Nanobody design against a plasmid stabilization protein

The nanobody covers a largely helical surface of its target, a plasmid stabilization protein from Thermodesulfobacteriota. Leucine, isoleucine and tyrosine side chains lie there among several lysines, which offer both charged tips and long hydrocarbon stems.

Target sequence: MVFQIIYTERAKKDLDELKADKSKKKILKAIIKSIKFLAQNPKHPSLKTHQYYSIAPVYPGQRVWEAYAQDKTPAAYRVFWCYGPKKNQITIISITPHP

Starting nanobody: EVQLVESGGGLVQPGGSLRLSCAASGFTSRVYIMAWFRQAPGKEREGVSGIIPLIDETYYADSVKGRFTISSDNAKNTVYLQMNSLRPEDTAVYYCARLDNLTLDPLSPENYDYWGKGTLVTVSS

Predicted structure:
Amino acid sequence: MVFQIIYTERAKKDLDELKADKSKKKILKAIIKSIKFLAQNPKHPSLKTHQYYSIAPVYPGQRVWEAYAQDKTPAAYRVFWCYGPKKNQITIISITPHP
Amino acid sequence: EVQLVESGGGLVQPGGSLRLSCAASGFTSRVYIMAWFRQAPGKEREGVSGIIPLIDETYYADSVKGRFTISSDNAKNTVYLQMNSLRPEDTAVYYCARLDNLTLDPLSPENYDYWGKGTLVTVSS
């Protein structure tokens, strides 16, 4: 089963900022690769997925998860996401090096 | 509310060139594939070329590699297909399509959610 990816307005803004910065082209490609893995398998090992407790849930009953677009380092970009709103959907909340 | 509008089709001689355009409107997602498909009379719709405009990643059917070039203009929300060295076998209705799921095969028509109405390309003497 492949998830449909939904983007919040914050996630769209984050992508627009990354697109506008030519120095971030490699990072943007890595982020897109992580989103492809999320759609196919949110538990894919390369994502290094973890629960993230400091961001309030977007939907009732859904936990916020953190996936890494690069190696797990302090400077690595993170993709914050949750399941939903529908069963076959994942929502990208934000994309940032720091929450 | 969402719309894909193709243009640029016409009649051209073998060896000639055409440039197709696909103008998109009403879409809010930043992460998607735009693709060209074609269908000749009596044949199944087949993938021609695709692009992920956000990162400029491109895909081509073997039959068009080296002759066709896909590109995007983000400021105009438009995708182009430059068709060079056209052959009679390229005669078809060409469709623009959009897919928001990057994990699916970009050249398989069954994967696409949104379609234009098509533009006719005829390659004939």

Numbering runs sequentially along each chain rather than by an antibody scheme, and CDR1, CDR2 and CDR3 are the nanobody's binding loops. All structures and binding effects here are computed estimates that only experiments could confirm.

1. The first round pairs Leu54Pro in CDR2 with Leu102Arg in CDR3, and predicted binding is greatly reduced. Originally, Leu54 rests against target Lys19, Leu28 and Ile32, and Leu102 against target Lys36. The variant has no reliable bound position. Proline may distort the loop, or arginine may repel the lysine; neither mutation is kept.

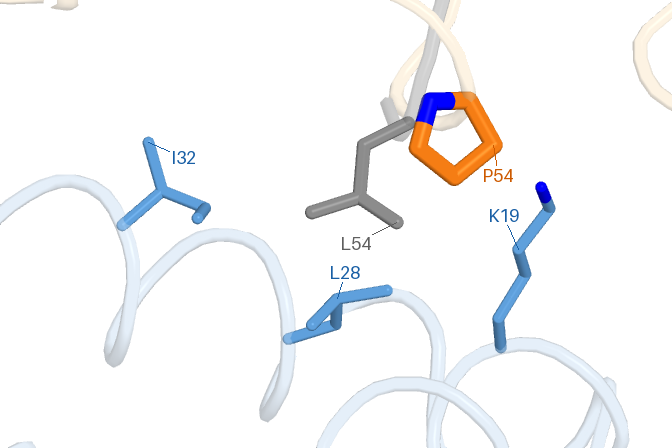
Leu54Pro overlaid on the earlier pose, with the old side chain gray, the new one orange, and target Lys19, Leu28 and Ile32 blue. Dashes in these pictures mark polar contacts in a single prediction; the text follows the consensus of the predictions, so the two can differ.

2. Arg30Pro in CDR1 outperforms the starting design in silico. Arginine lies along target Lys12 and forms a salt bridge with Asp16, whereas proline nestles against target Tyr7, Lys12 and Leu15. Compact nonpolar contact appears to be worth more here than the charge pair. This becomes the best design so far.

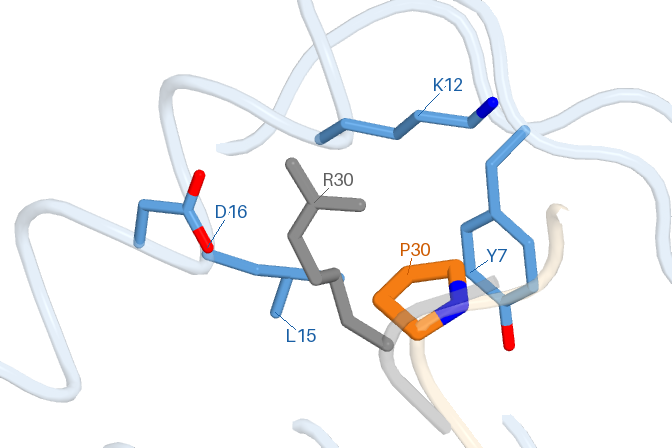
Arg30Pro with target Tyr7, Lys12, Leu15 and Asp16.

3. Ile55Arg in CDR2 and Leu102Ile in CDR3 give a far poorer predicted binder, and both are dropped. Ile55 had touched target Leu28, Lys29 and Ile32, and Leu102 target Lys36, but the variant cannot be placed confidently. Arginine near these lysines is a plausible cause, though the reshaped side chain at 102 may contribute.

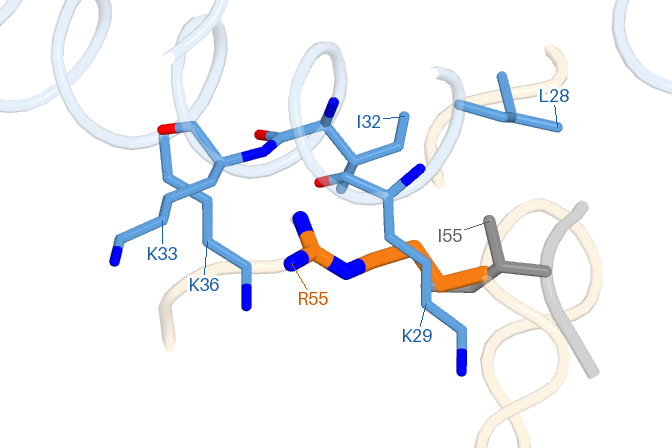
Ile55Arg overlaid on the earlier pose, near target Leu28, Lys29, Ile32, Lys33 and Lys36.

4. With Ile55Thr alone, predicted affinity is lower. Threonine keeps contact with target Lys29 but gives up Leu28 and Ile32, while binder Asp56 gains a salt bridge to target Lys19. In this version of the loop, the bridge apparently does not repay the lost hydrophobic contact, and Ile55 stays.

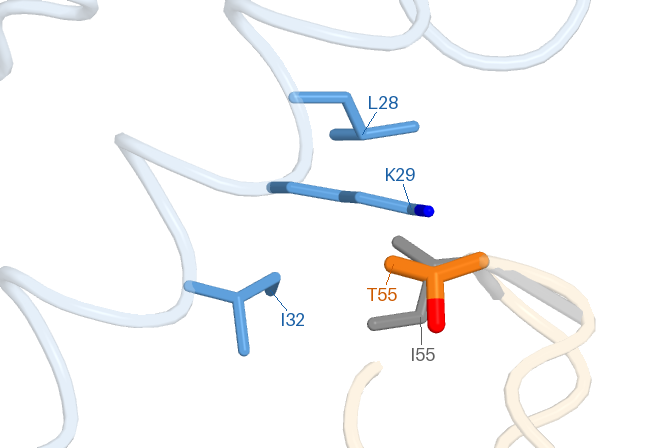
Ile55Thr beside target Leu28, Lys29 and Ile32.

5. Thr28Pro in CDR1 with Leu102Ser is far inferior by the score and is set aside. The backbone of Thr28 had hydrogen-bonded to target Lys12, and Leu102 had leaned on target Lys36; now no dependable complex emerges. Proline restricts the backbone and serine removes nonpolar surface, so either could be responsible.

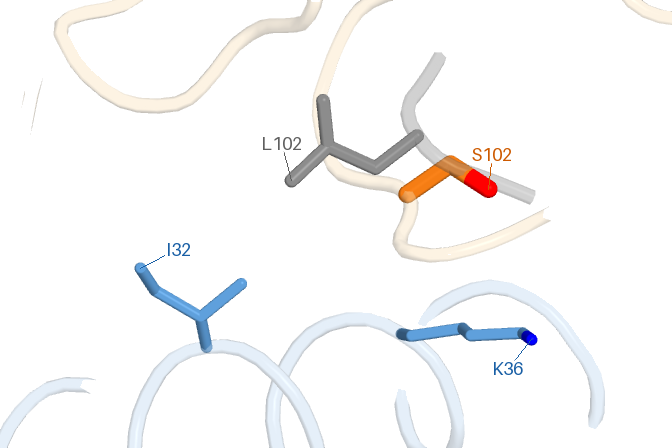
Leu102Ser with target Ile32 and Lys36.

6. Combining Val31Ile in CDR1 with Ile55Thr sharply reduces predicted binding. Residue 31 stays on target Tyr7 but trades Ile32 for Leu15, and residue 55 retains only target Leu28. Neither now reaches target Ile32, which may explain the decline. The pair is discarded.

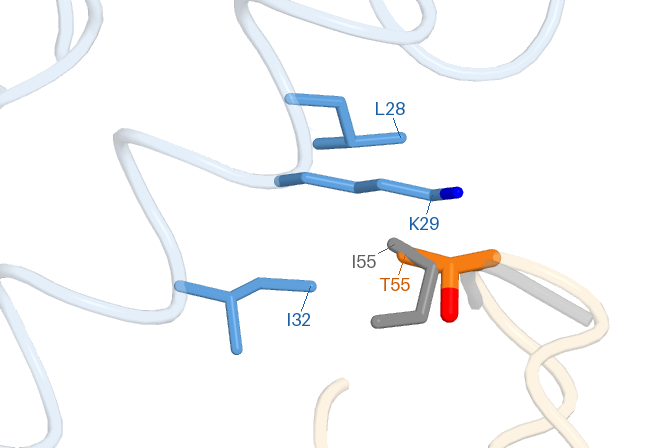
Ile55Thr near target Leu28, Lys29 and Ile32.

7. Thr28Ser with Pro53Phe in CDR2 underperforms in silico and is not retained. Serine preserves the backbone hydrogen bond to target Lys12. Phe53, however, only grazes target Lys19, to which the Pro53 backbone had bonded, and binder Leu54 leaves target Leu28 and Ile32. Replacing the rigid proline may rearrange CDR2, although that mutation is not tested alone.

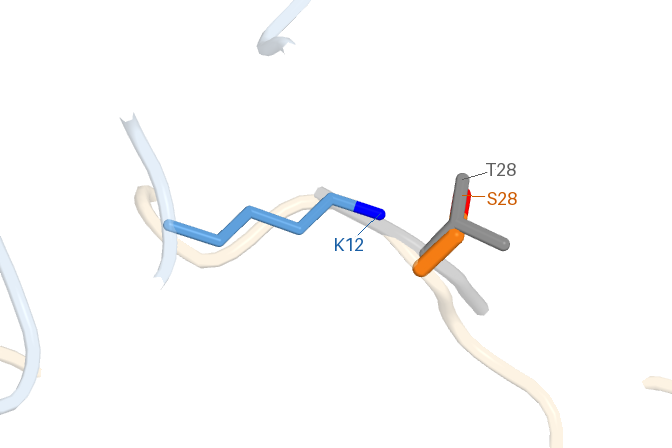
Thr28Ser beside target Lys12.

8. Predicted affinity is much lower with Pro30Ile in CDR1 and Asn101Asp in CDR3. Ile30 touches target Leu15 and Asp16 but loses Tyr7 and Lys12, and residue 101 loses its faint contact with target Val2. The Thr28 bond to target Lys12 and the Val31 contact with target Ile32 also disappear, suggesting that CDR1 shifts. Neither mutation is kept.

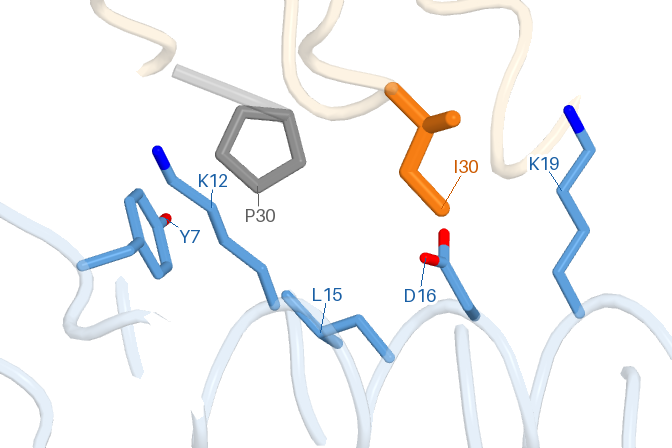
Pro30Ile among target Tyr7, Lys12, Leu15, Asp16 and Lys19.

9. Leu54Tyr in CDR2 and Thr103Ala in CDR3 improve predicted binding. Tyr54 lies against target Lys19 and Leu28, without leucine's Ile32 contact or backbone bond to Lys19. Residue 103 moves from target Lys36 to Ala39 while keeping Gln40. Hydrogen bonds form from the Pro30 backbone to target Lys19 and from Asn101 to the backbone of target Phe3, as Thr28 releases target Lys12. The nanobody seems to settle differently, so neither mutation earns sole credit. Both enter the best design so far.

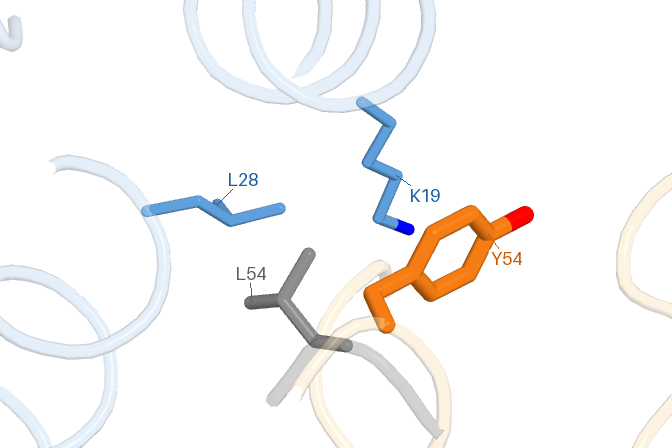
Leu54Tyr with target Lys19 and Leu28, the old binder overlaid on the new pose.

10. Pro30Asp makes a much poorer predicted binder. Proline had fitted against target Tyr7, Lys12 and Leu15, and the variant finds no convincing placement. Despite the nearby lysines, a carboxylate probably suits this partly nonpolar patch badly, and the loop may also lose rigidity. Pro30 stays.

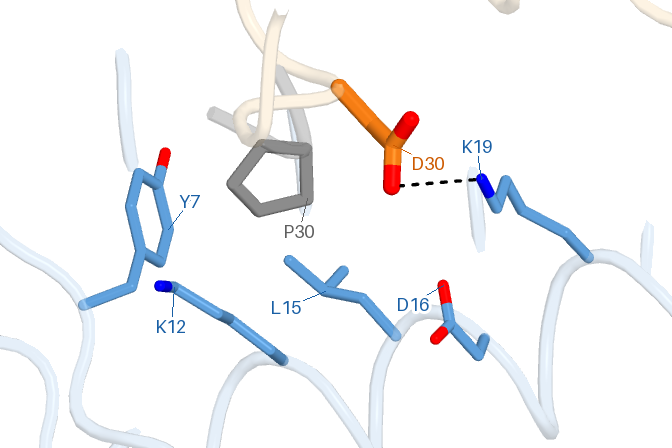
Pro30Asp among target Tyr7, Lys12, Leu15, Asp16 and Lys19.

11. Ile55Lys with Leu102Tyr underperforms heavily in silico and is rejected. The modelled complex is too uncertain to show what replaces the Ile55 contacts with target Leu28, Lys29 and Ile32, or that of Leu102 with target Lys36. Charge repulsion at 55 would agree with round 3, but both rounds also alter 102.

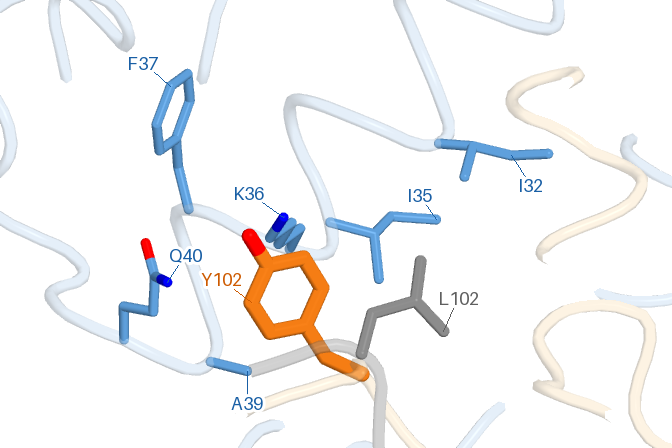
Leu102Tyr overlaid on the earlier pose, near target Ile32, Ile35, Lys36, Phe37, Ala39 and Gln40.

12. Ile55Thr together with Tyr112Met in CDR3 is superior by the score. Thr55 gives up target Leu28 but holds Lys29 and Ile32, while residue 112 has no steady target contact before or after. Binder Tyr54 gains target Ile32, Tyr59 hydrogen-bonds to target Lys36, and Ala103 reaches target Val2. The contrast with round 4 may reflect a smaller side chain fitting better beside Tyr54, or an indirect effect of Met112. Both mutations are carried forward.

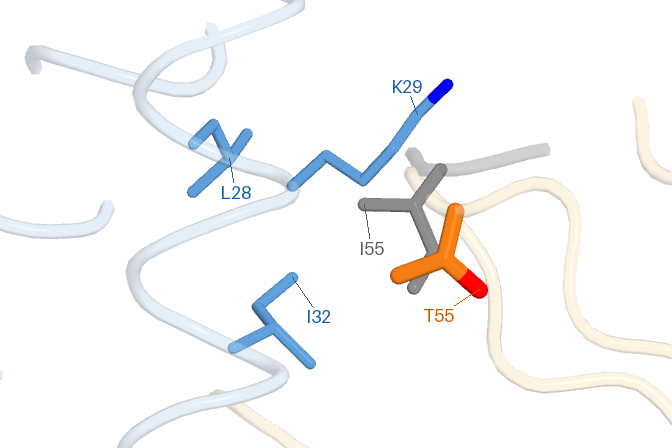
Ile55Thr with target Leu28, Lys29 and Ile32.

13. Tyr59Phe in CDR2 leaves predicted binding essentially unchanged. Removing the hydroxyl ends the hydrogen bond to target Lys36, and binder Tyr54 slips off target Ile32. Neither contact seems decisive, and the best design so far keeps Tyr59.

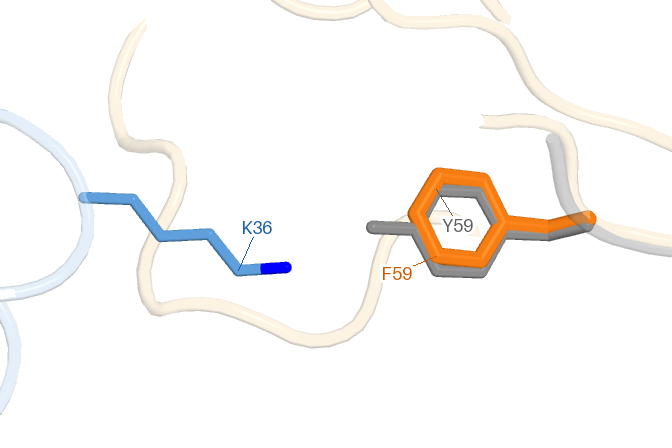
Tyr59Phe with target Lys36.

14. With Tyr59His, predicted affinity is about the same. Histidine makes no lasting target contact in place of the bond to Lys36, perhaps at little cost because water can satisfy an exposed lysine. Tyr59 remains.

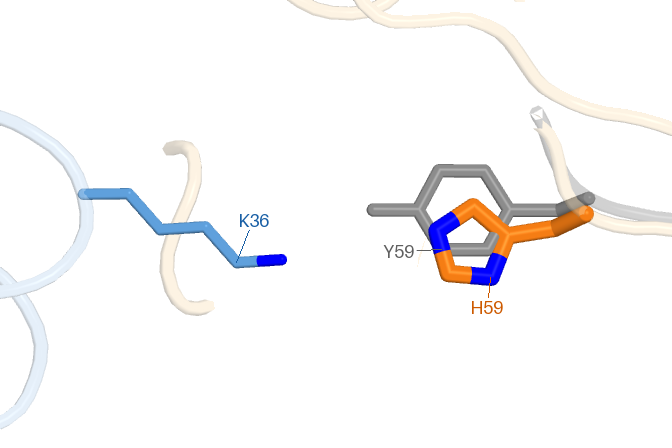
Tyr59His with target Lys36.

15. Val31Phe plus Ala103Phe is far inferior by the score. Val31 had fitted against target Tyr7 and Ile32, and Ala103 against target Val2, Ala39 and Gln40. No trustworthy bound arrangement remains, suggesting that at least one site lacks room for an aromatic ring. Both are dropped.

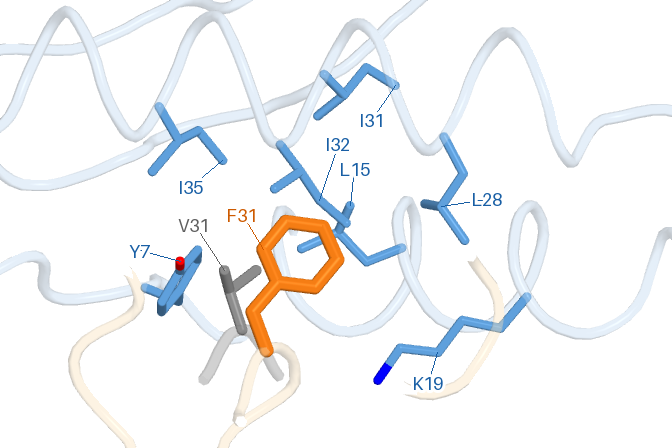
Val31Phe among target Tyr7, Leu15, Lys19, Leu28, Ile31, Ile32 and Ile35.

16. Val31Glu with Asp56Asn in CDR2 greatly reduces predicted binding. Glu31 keeps target Tyr7 and Ile32, adding Leu15 and a salt bridge to Lys19. Asn56 loses the aspartate's salt bridge to target Lys29, while Tyr54 leaves target Ile32 and Ala103 leaves target Val2. Burying a charge at 31, removing one at 56, or both may outweigh the new bridge. Neither mutation is adopted.

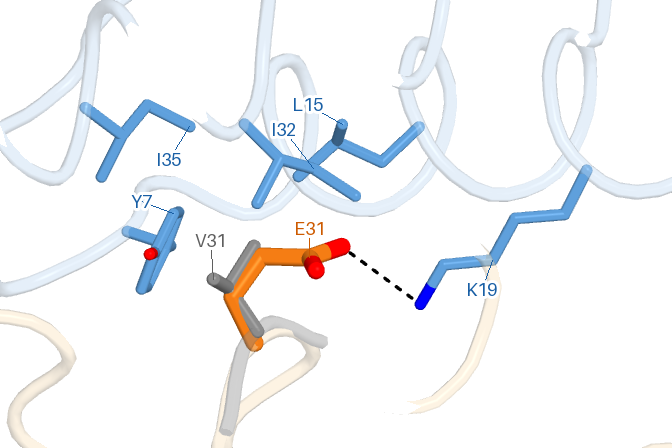
Val31Glu among target Tyr7, Leu15, Lys19, Ile32 and Ile35.

The best design overall comes from round 12 and carries Arg30Pro, Leu54Tyr, Ile55Thr, Thr103Ala and Tyr112Met. It is a far better predicted binder than the start, with a confidently modelled interface.

Final nanobody: EVQLVESGGGLVQPGGSLRLSCAASGFTSPVYIMAWFRQAPGKEREGVSGIIPYTDETYYADSVKGRFTISSDNAKNTVYLQMNSLRPEDTAVYYCARLDNLALDPLSPENMDYWGKGTLVTVSS

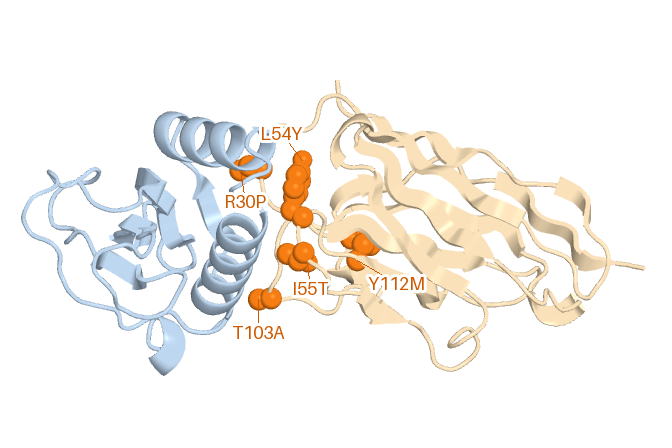
The final complex, with the target pale blue, the binder pale orange and side chains that differ from the start as orange spheres.

The predictions favor a binder that covers target Tyr7, Leu15, Leu28 and Ile32 with closely fitting, mostly nonpolar side chains. In CDR1, that means proline at 30, the only gain traced to a single mutation, and a small valine at 31. In CDR2, they favor keeping Pro53 and placing tyrosine at 54, with threonine at 55 favored only in the company of Tyr54, Ala103 and Met112. In CDR3, they favor leucine at 102 against target Lys36 and a small alanine at 103 against target Val2, Ala39 and Gln40.

Polar contacts complete the modelled interface: binder Asp56 and Glu57 pair with target Lys29 and Lys36, and Asn101 bonds to the backbone of target Phe3, though none is tested alone. The hydrogen bond from Tyr59 appears dispensable.

The predictions disfavor charge at binder position 30. On the less certain evidence of paired mutations, they also argue against bulk or charge at 31, proline at 28 or 54, positive charge at 55, replacing Leu102, and a large ring at 103.